# Nanobody mutations against a Caulobacteraceae Hpt domain-containing protein

The target is an Hpt domain-containing protein from Caulobacteraceae.

Target sequence: MSTDPLAALKRRFLDRCREDHDRLTAGLAGEELDRLVHRLAGIAGSFGFVELGETAARIDMARSEGVMPSRGDLEALSRALEALRDPDRSGAR

Starting nanobody, numbered sequentially along the chain: QVQLQESGGGLVQPGGSLRLSCAASGTIFGGNILGWYRQAPGKERELVASIAGDEFTGYAESVEGRFTISRDNVKNTLYLQMNSLKPEDTAMYYCRDYSSGSWGQGTQVTVSS

Structure prediction before any mutation:
């Protein structure tokens, strides 16, 4: 039986997303938020999470320009991360 | 368009180590999913390691603990460090960029006493 490296990769990404959601809920801000959104902007779309990646990219761009991210984008980020905790929504099956 | 060139293969004794490289041109790897495949004679090509970004990695069970995939985004290069090599690891090794679907030409790894 071969372990599917792509499935393992996706599982590790989803585990990090759960951690990201917890940290965001606990008030993650500043440079730690910047690193989180930069990472998501770079790779979420590669796993098929296009909305998550695009939302993260908008926040990443705003932060890099010294602009406050929109409240709507921050809420969308939190909702998208929360949704990935559900195996049916993450495609973990 | 991404063009990929593997190197670093060779003949090595069991227990030895090799480090494969895959140089890319065109698009910077960035957030792409990249992988190392291998194909032994008479077998189908199999994915042995994959990476997304700098830190999300996955391995086939047969190589976990022995192989390490990594990337250098400054040099735009993908690596596979192969330790504790076994005769079963003998194969042509290919890198792949999943975003473009591109393959390299392959580099031969032969593990033989």
């Amino acid at each position: 039986m071969s372990t599917d490296p792509l499935a393992a990769l996706k599982r590790r990404f989803l585990d990090r997303c759960r951690e990201d959601h917890d940290r965001l809920t606990a008030g993650l801000a500043g440079e730690e938020l910047d690193r989180l959104v930069h990472r998501l902007a770079g790779i979420a779309g590669s796993f098929g999470f296009v909305e998550l990646g695009e939302t993260a990219a908008r926040i990443d761009m705003a932060r890099s320009e010294g602009v406050m991210p929109s409240r709507g984008d921050l809420e969308a980020l939190s909702r998208a991360l929360e949704a990935l905790r559900d195996p049916d929504r993450s495609g973990a099956r | 368009q991404v063009q990929l060139q593997e190197s670093g293969g060779g003949l090595v004794q069991p227990g030895g180590s090799l480090r494969l490289s895959c140089a890319a041109s065109g698009t910077i790897f960035g957030g792409n999913i990249l992988g190392w495949y291998r194909q032994a004679p008479g077998k189908e090509r199999e994915l042995v390691a994959s990476i997304a970004g700098d830190e999300f990695t996955g391995y086939a069970e047969s190589v976990e603990g022995r192989f390490t995939i990594s990337r250098d985004n400054v040099k735009n290069t993908l690596y596979l460090q192969m330790n504790s090599l076994k005769p079963e690891d003998t194969a042509m090794y290919y890198c792949r960029d999943y975003s473009s679907g591109s393959w390299g030409q392959g580099t031969q790894v032969t593990v033989s006493s």

All structures and binding effects here are computed rather than measured, so they may be mistaken.

## Phe56 to Asp and Tyr98 to Phe

Mutating the nanobody's Phe56 to Asp and Tyr98 to Phe gives a poorer predicted binder than the parent sequence, here the starting design. In the parent, Phe56 of CDR2 rests against the target's Leu9, Arg12, Phe13, Arg16, Arg39 and Ile43, while Tyr98 of CDR3 meets target Leu6. The variant cannot be placed reliably. Losing the ring at 56 may be the problem, though the mutations are not separated.

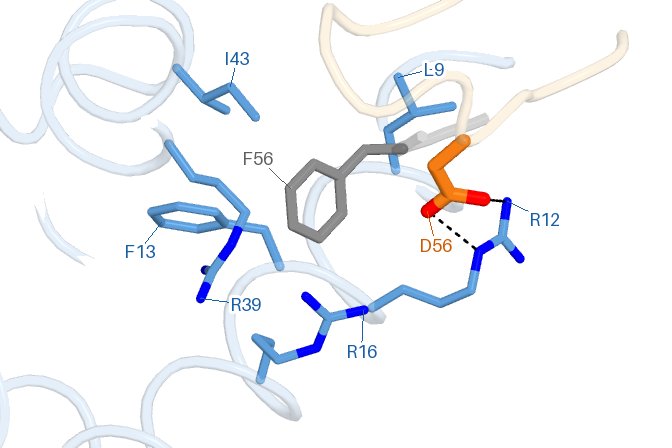
Phe56 to Asp near target Leu9, Arg12, Phe13, Arg16, Arg39 and Ile43, with the old side chain gray, the new one orange and the target's residues blue. Here and below, any dashes link polar atoms that lie close in one sampled model; some don't hold up in repeat predictions, and the text doesn't count them.

## Phe56 to Gln and Tyr98 to Asp

With Phe56 to Gln and Tyr98 to Asp, predicted affinity decreases sharply. Both aromatic side chains give way to polar ones, and no dependable binding mode emerges. Gln and Asp are probably poor substitutes for rings that cover the target's Leu6, Leu9 and Phe13.

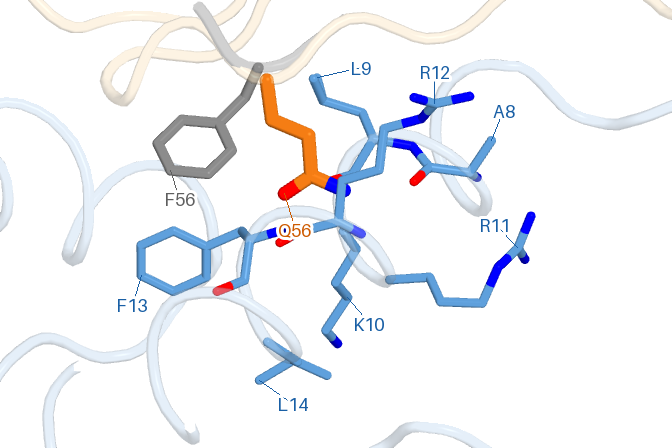
Phe56 to Gln, laid onto the parent's pose, near target Leu9, Arg12 and Phe13.

## Phe56 to Asp and Gly58 to Gln

The variant carrying Phe56 to Asp and Gly58 to Gln is expected to be a much weaker binder. In the parent, Gly58 of CDR2 only grazes the target's Pro5, Ala8 and Leu9. The new pose is uncertain, but both mutations would bring polar groups to partly hydrophobic surface.

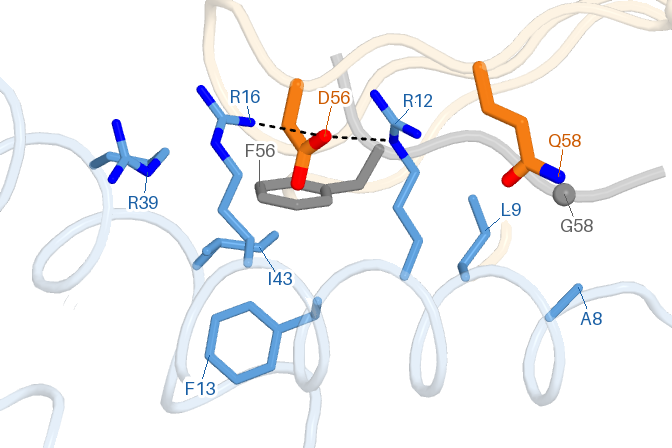
Phe56 to Asp and Gly58 to Gln near target Ala8, Leu9, Arg12 and Phe13.

## Thr57 to Arg

Changing Thr57 to Arg leaves predicted affinity about the same, and Thr57 stays. This CDR2 residue hydrogen bonds to the target's Arg12 through its backbone, both before and after. That likely explains why such a different side chain matters so little.

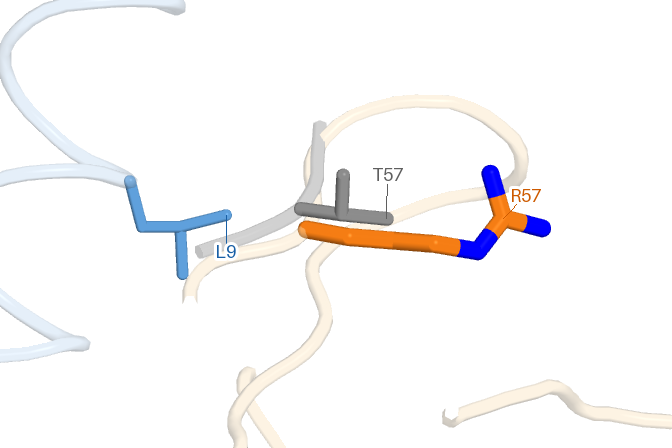
Thr57 to Arg, shown with target Leu9.

## Gly58 to Val

The Gly58 to Val variant is predicted to bind more tightly and becomes the parent sequence. Where glycine has no side chain to offer, valine settles against the target's Ala8 and Leu9, plausibly filling a small hydrophobic gap.

The rest of the interface adjusts. The nanobody's Ile33, Ala52 and Tyr98 gain contact with target Leu6, Ile43 and Pro5, respectively. Its Leu47 leaves target Leu6, its Phe56 leaves target Leu9, and its Ser50 loses a hydrogen bond to the backbone of target Pro5.

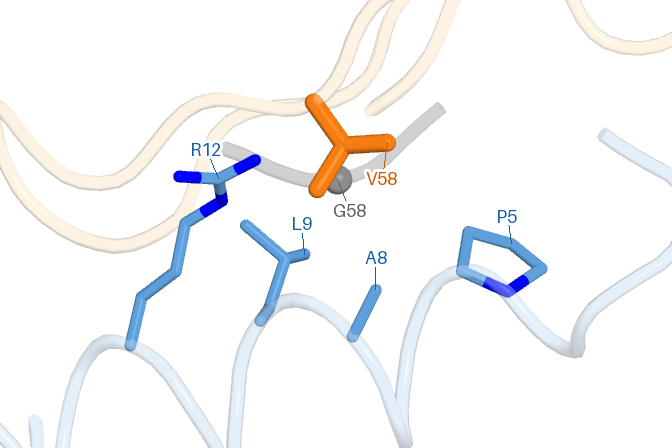
Gly58 to Val beside target Pro5, Ala8, Leu9 and Arg12.

## Ala52 to Glu and Gly53 to Phe

Combining Ala52 to Glu with Gly53 to Phe makes a far poorer predicted binder. In the parent's CDR2, Ala52 faces the target's Leu9, Ile43 and Phe47, and Gly53 brushes target Ile43. The variant has no well-defined pose. Burying a charge in that greasy patch could be costly, as could forcing a ring into glycine's place.

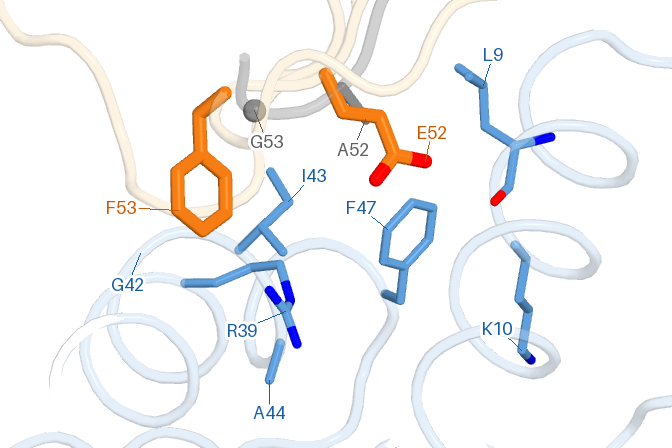
Ala52 to Glu and Gly53 to Phe, laid onto the parent's pose, near target Leu9, Ile43 and Phe47.

## Glu55 to Asn and Tyr98 to Met

Predicted affinity drops steeply with Glu55 to Asn and Tyr98 to Met. Glu55 of CDR2 forms salt bridges with the target's Arg16 and Arg39, which neutral Asn cannot make. Met also removes the ring lying against target Pro5 and Leu6. Either loss could contribute, and the new contacts are unresolved.

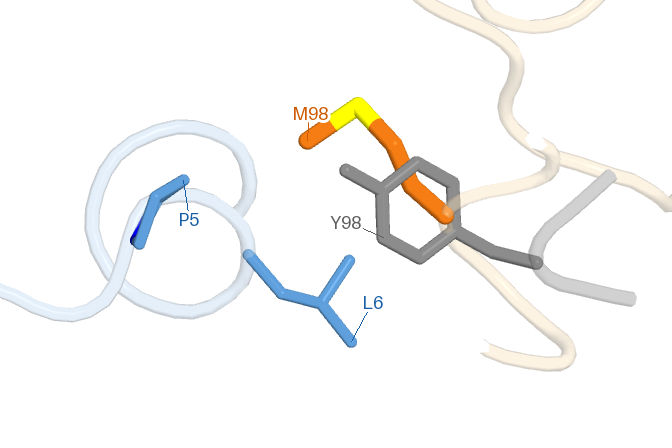
Tyr98 to Met beside target Pro5 and Leu6.

## Ala52 to Asn and Glu55 to Lys

With Ala52 to Asn and Glu55 to Lys, the nanobody is predicted to bind much more weakly. Its placement is unreliable, but in the parent's arrangement Lys would face likely repulsion from the target's Arg16 and Arg39. Asn would meanwhile put an amide into the hydrophobic patch around target Phe47.

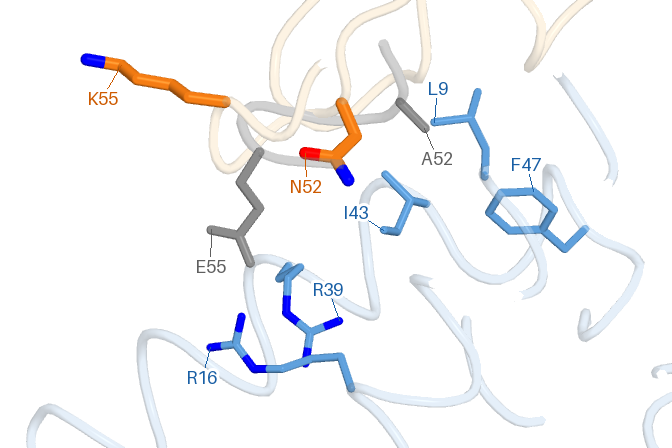
Ala52 to Asn and Glu55 to Lys near target Leu9, Arg16, Arg39, Ile43 and Phe47.

## Phe56 to Glu and Val58 to Phe

The pair Phe56 to Glu and Val58 to Phe is expected to give a far weaker binder, with no clear docking position. Glu might seem suited to the target's nearby arginines, but it cannot reproduce a ring's broad contact with them and with target Phe13. Phe at 58 may also be too bulky beside target Ala8 and Leu9.

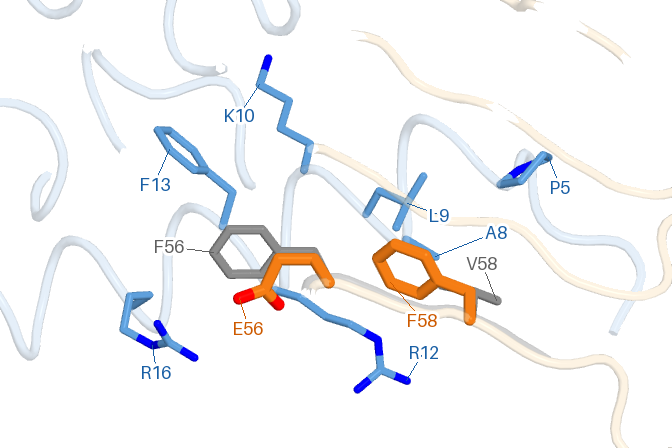
Phe56 to Glu and Val58 to Phe, laid onto the parent's pose, near target Ala8, Leu9, Arg12, Phe13 and Arg16.

## Phe29 to Ser and Val58 to Gly

Predicted affinity decreases when Phe29 goes to Ser and Val58 goes to Gly. Position 29, in CDR1, makes no lasting contact with the target in either form. Gly58 merely skims the surface valine covered, and several contacts shift, including the return of the hydrogen bond from the nanobody's Ser50 to target Pro5. Losing valine is the likelier cause, given its earlier effect alone.

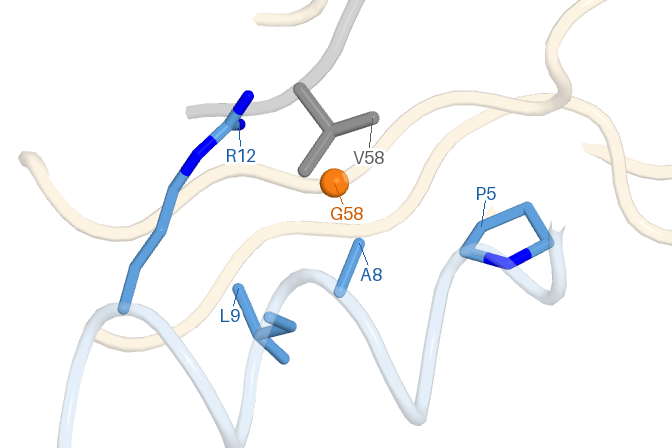
Val58 to Gly beside target Pro5, Ala8, Leu9 and Arg12.

## Glu55 to His and Tyr98 to Lys

Mutating Glu55 to His and Tyr98 to Lys yields a much poorer predicted binder whose pose is uncertain. His lacks the negative charge that pairs with the target's Arg16 and Arg39, and Lys brings a charge toward nonpolar target Pro5 and Leu6. Both are plausible liabilities.

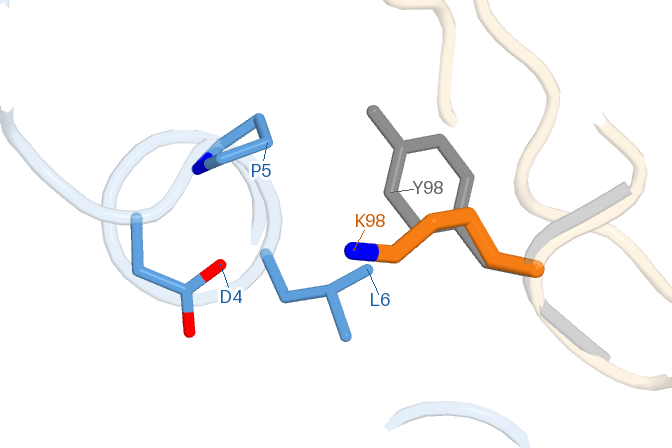
Tyr98 to Lys, laid onto the parent's pose, near target Asp4, Pro5 and Leu6.

## Gly30 to Arg and Ala52 to Ile

With Gly30 to Arg and Ala52 to Ile, the variant is expected to be a much stronger binder, and it becomes the parent sequence. Ile52 meets the same target residues as alanine, Leu9, Ile43 and Phe47, and its larger hydrophobic side chain probably fills the patch better. In CDR1, Gly30 has no regular partner, whereas Arg30 lightly touches the target's His38, Arg39, Gly42 and Ile43.

The nanobody's Gly31 also gains a backbone-to-backbone hydrogen bond with target Gly42. Its Ile33 and Ser50 gain contact with target Leu9 and Pro5, respectively, while its Tyr98 leaves target Leu6. The benefit cannot be assigned to one mutation.

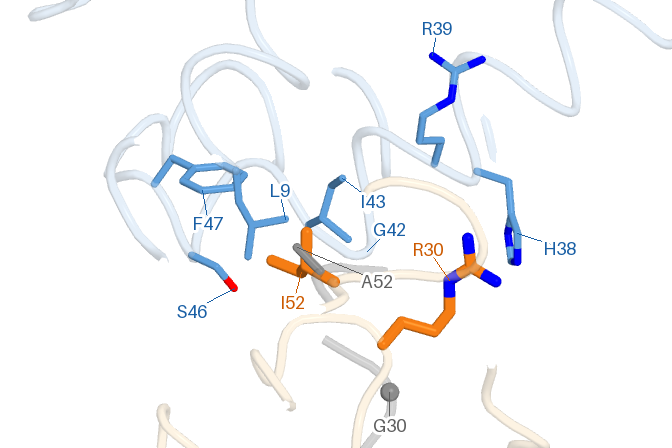
Gly30 to Arg and Ala52 to Ile near target Leu9, His38, Gly42, Ile43 and Phe47.

## Ser50 to Met and Val58 to Asp

Ser50 to Met together with Val58 to Asp is predicted to bind far more weakly. In CDR2, Met50 extends serine's contact with the target's Pro5 to Leu6 and Leu9. Asp58 trades valine's hydrophobic contacts for a salt bridge with target Arg12, and the nanobody's Arg30 gains a hydrogen bond to target His38.

Those additions apparently fail to offset the losses. Besides valine's contacts, the nanobody gives up Ile33's contact with target Leu9 and a hydrogen bond from Tyr98 to target Asp4.

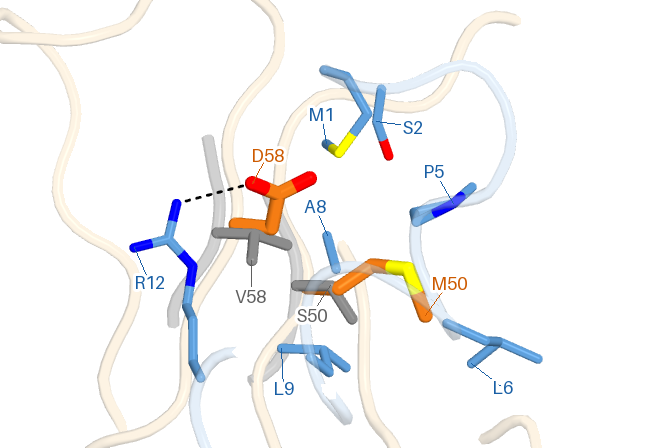
Ser50 to Met and Val58 to Asp near target Pro5, Leu6, Ala8, Leu9 and Arg12.

## Val58 to Arg

On its own, Val58 to Arg causes a large decrease in predicted affinity and leaves the pose unresolved. A long, charged side chain probably fits badly where valine meets the target's Ala8 and Leu9, and nearby target Arg12 may repel it.

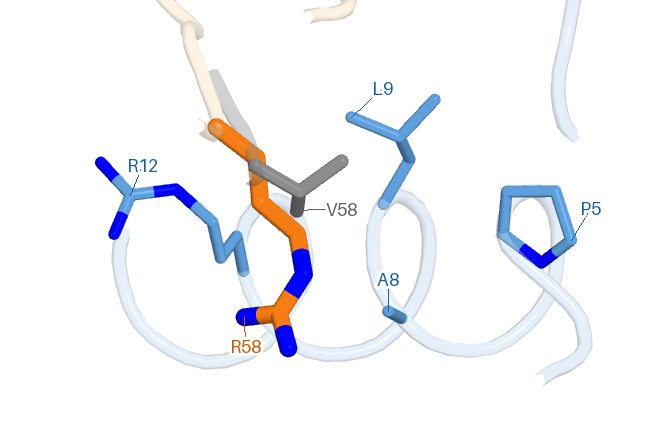
Val58 to Arg beside target Pro5, Ala8, Leu9 and Arg12.

## Arg96 to Asp and Tyr98 to Val

The CDR3 mutations Arg96 to Asp and Tyr98 to Val make a far poorer predicted binder. In the parent, Arg96 grazes the target's Thr3, while Tyr98 hydrogen bonds to target Asp4 and lies against it and Pro5. The variant cannot be positioned with confidence. Val lacks tyrosine's hydroxyl and reach, and Asp96 would add negative charge not far from target Asp4, so either could hurt.

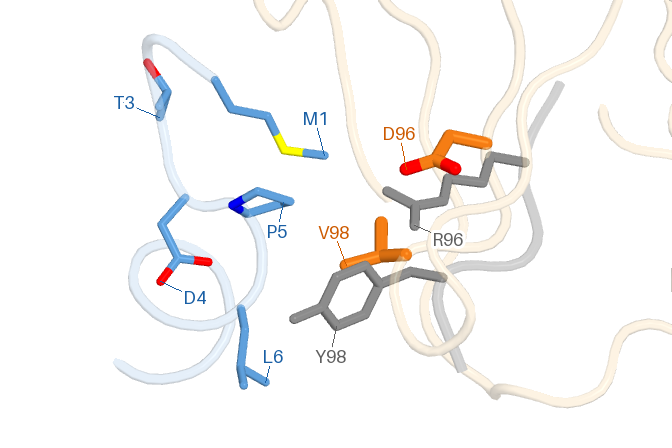
Arg96 to Asp and Tyr98 to Val near target Thr3, Asp4 and Pro5.

## Tyr59 to Phe

Predicted affinity is essentially unchanged by Tyr59 to Phe, and the parent sequence stands. Neither residue at this CDR2 position keeps in contact with the target, so the hydroxyl appears to matter little here.

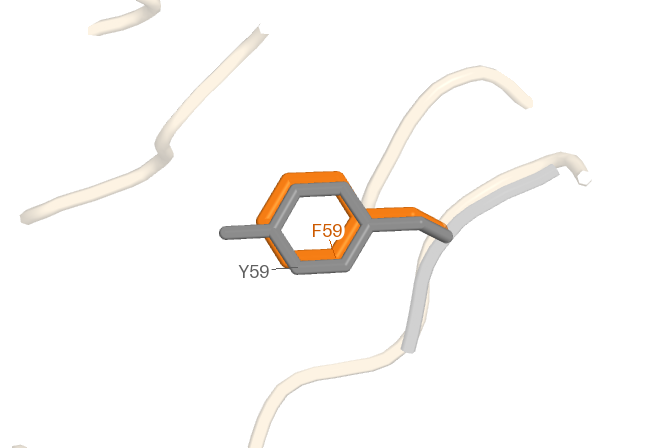
Tyr59 to Phe, with no target residue close enough to be drawn.

## Gly53 to Phe and Phe56 to Asp

The variant with Gly53 to Phe and Phe56 to Asp is predicted to bind much more weakly, and its binding mode is unclear. Asp again removes the ring spanning the target's Phe13, Ile43 and neighboring arginines. A new ring at 53, beside target Ile43, does not make up for it and may add crowding.

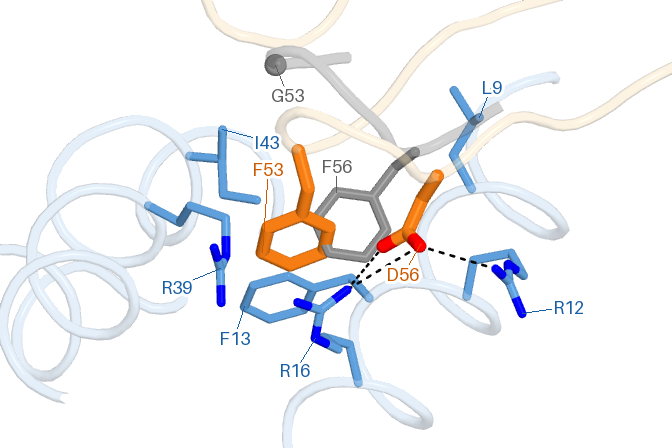
Gly53 to Phe and Phe56 to Asp near target Arg12, Phe13, Arg16, Arg39 and Ile43.

## Phe29 to Gly and Tyr59 to Phe

Pairing Phe29 to Gly with Tyr59 to Phe gives a better predicted binder, and both are kept. Position 29 still has no persistent target contact, and Phe59 only brushes the target's Met1. The nanobody's Arg30, however, now rests against target His38 and hydrogen bonds to its backbone.

Since Tyr59 to Phe alone changes little, the gain probably comes from Gly29 or the combination. Glycine's flexibility may help CDR1 position Arg30.

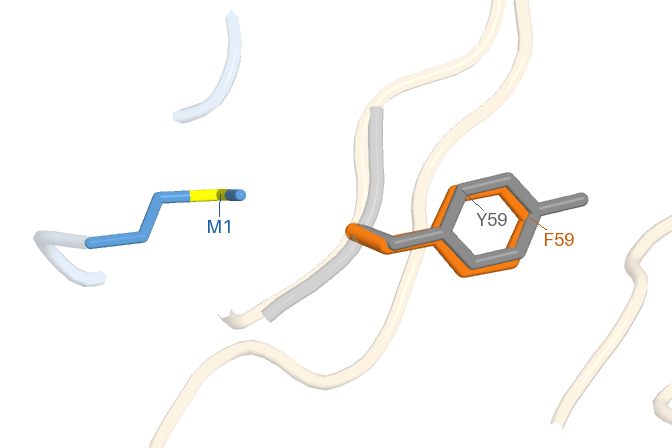
Tyr59 to Phe near target Met1.

## The best design

The best design carries Phe29 to Gly, Gly30 to Arg, Ala52 to Ile, Gly58 to Val and Tyr59 to Phe. It is expected to be a much stronger binder than the starting nanobody, and its interface is modelled with confidence.

Final sequence: QVQLQESGGGLVQPGGSLRLSCAASGTIGRGNILGWYRQAPGKERELVASIIGDEFTVFAESVEGRFTISRDNVKNTLYLQMNSLKPEDTAMYYCRDYSSGSWGQGTQVTVSS

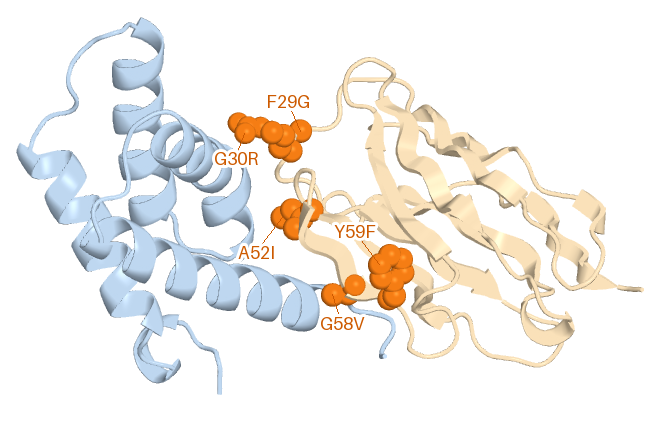
The whole final complex, with the target pale blue, the nanobody pale orange and side chains that differ from the start as orange spheres.

## What this target wants from a binder

The predictions favor hydrophobic side chains from CDR2 fitted against the target's helices. That means Ile at 52 against target Leu9, Ile43 and Phe47, and compact Val at 58 against target Ala8 and Leu9. Phe at 56 covers target Phe13, Ile43 and the surrounding arginines, while Glu at 55 supplies a negative charge for target Arg16 and Arg39.

In CDR1, the favored arrangement has Gly29 next to Arg30, which hydrogen bonds to target His38. The backbone of the nanobody's Gly31 bonds to target Ser46, and its Ile33 meets target Leu9. Near the target's N-terminus, the nanobody's Tyr98 offers a hydrogen bond to target Asp4 and a ring for target Pro5 and Leu6, supported by framework residues Tyr37 and Leu47.

The predictions disfavor polar or charged residues at nanobody positions 52, 56 and 58, bulky rings at 53 and 58, and replacing Glu55 or Tyr98. Most of that evidence comes from paired mutations, with position 58 the best isolated. Even a new salt bridge there does not rescue a variant that gives up the hydrophobic fit.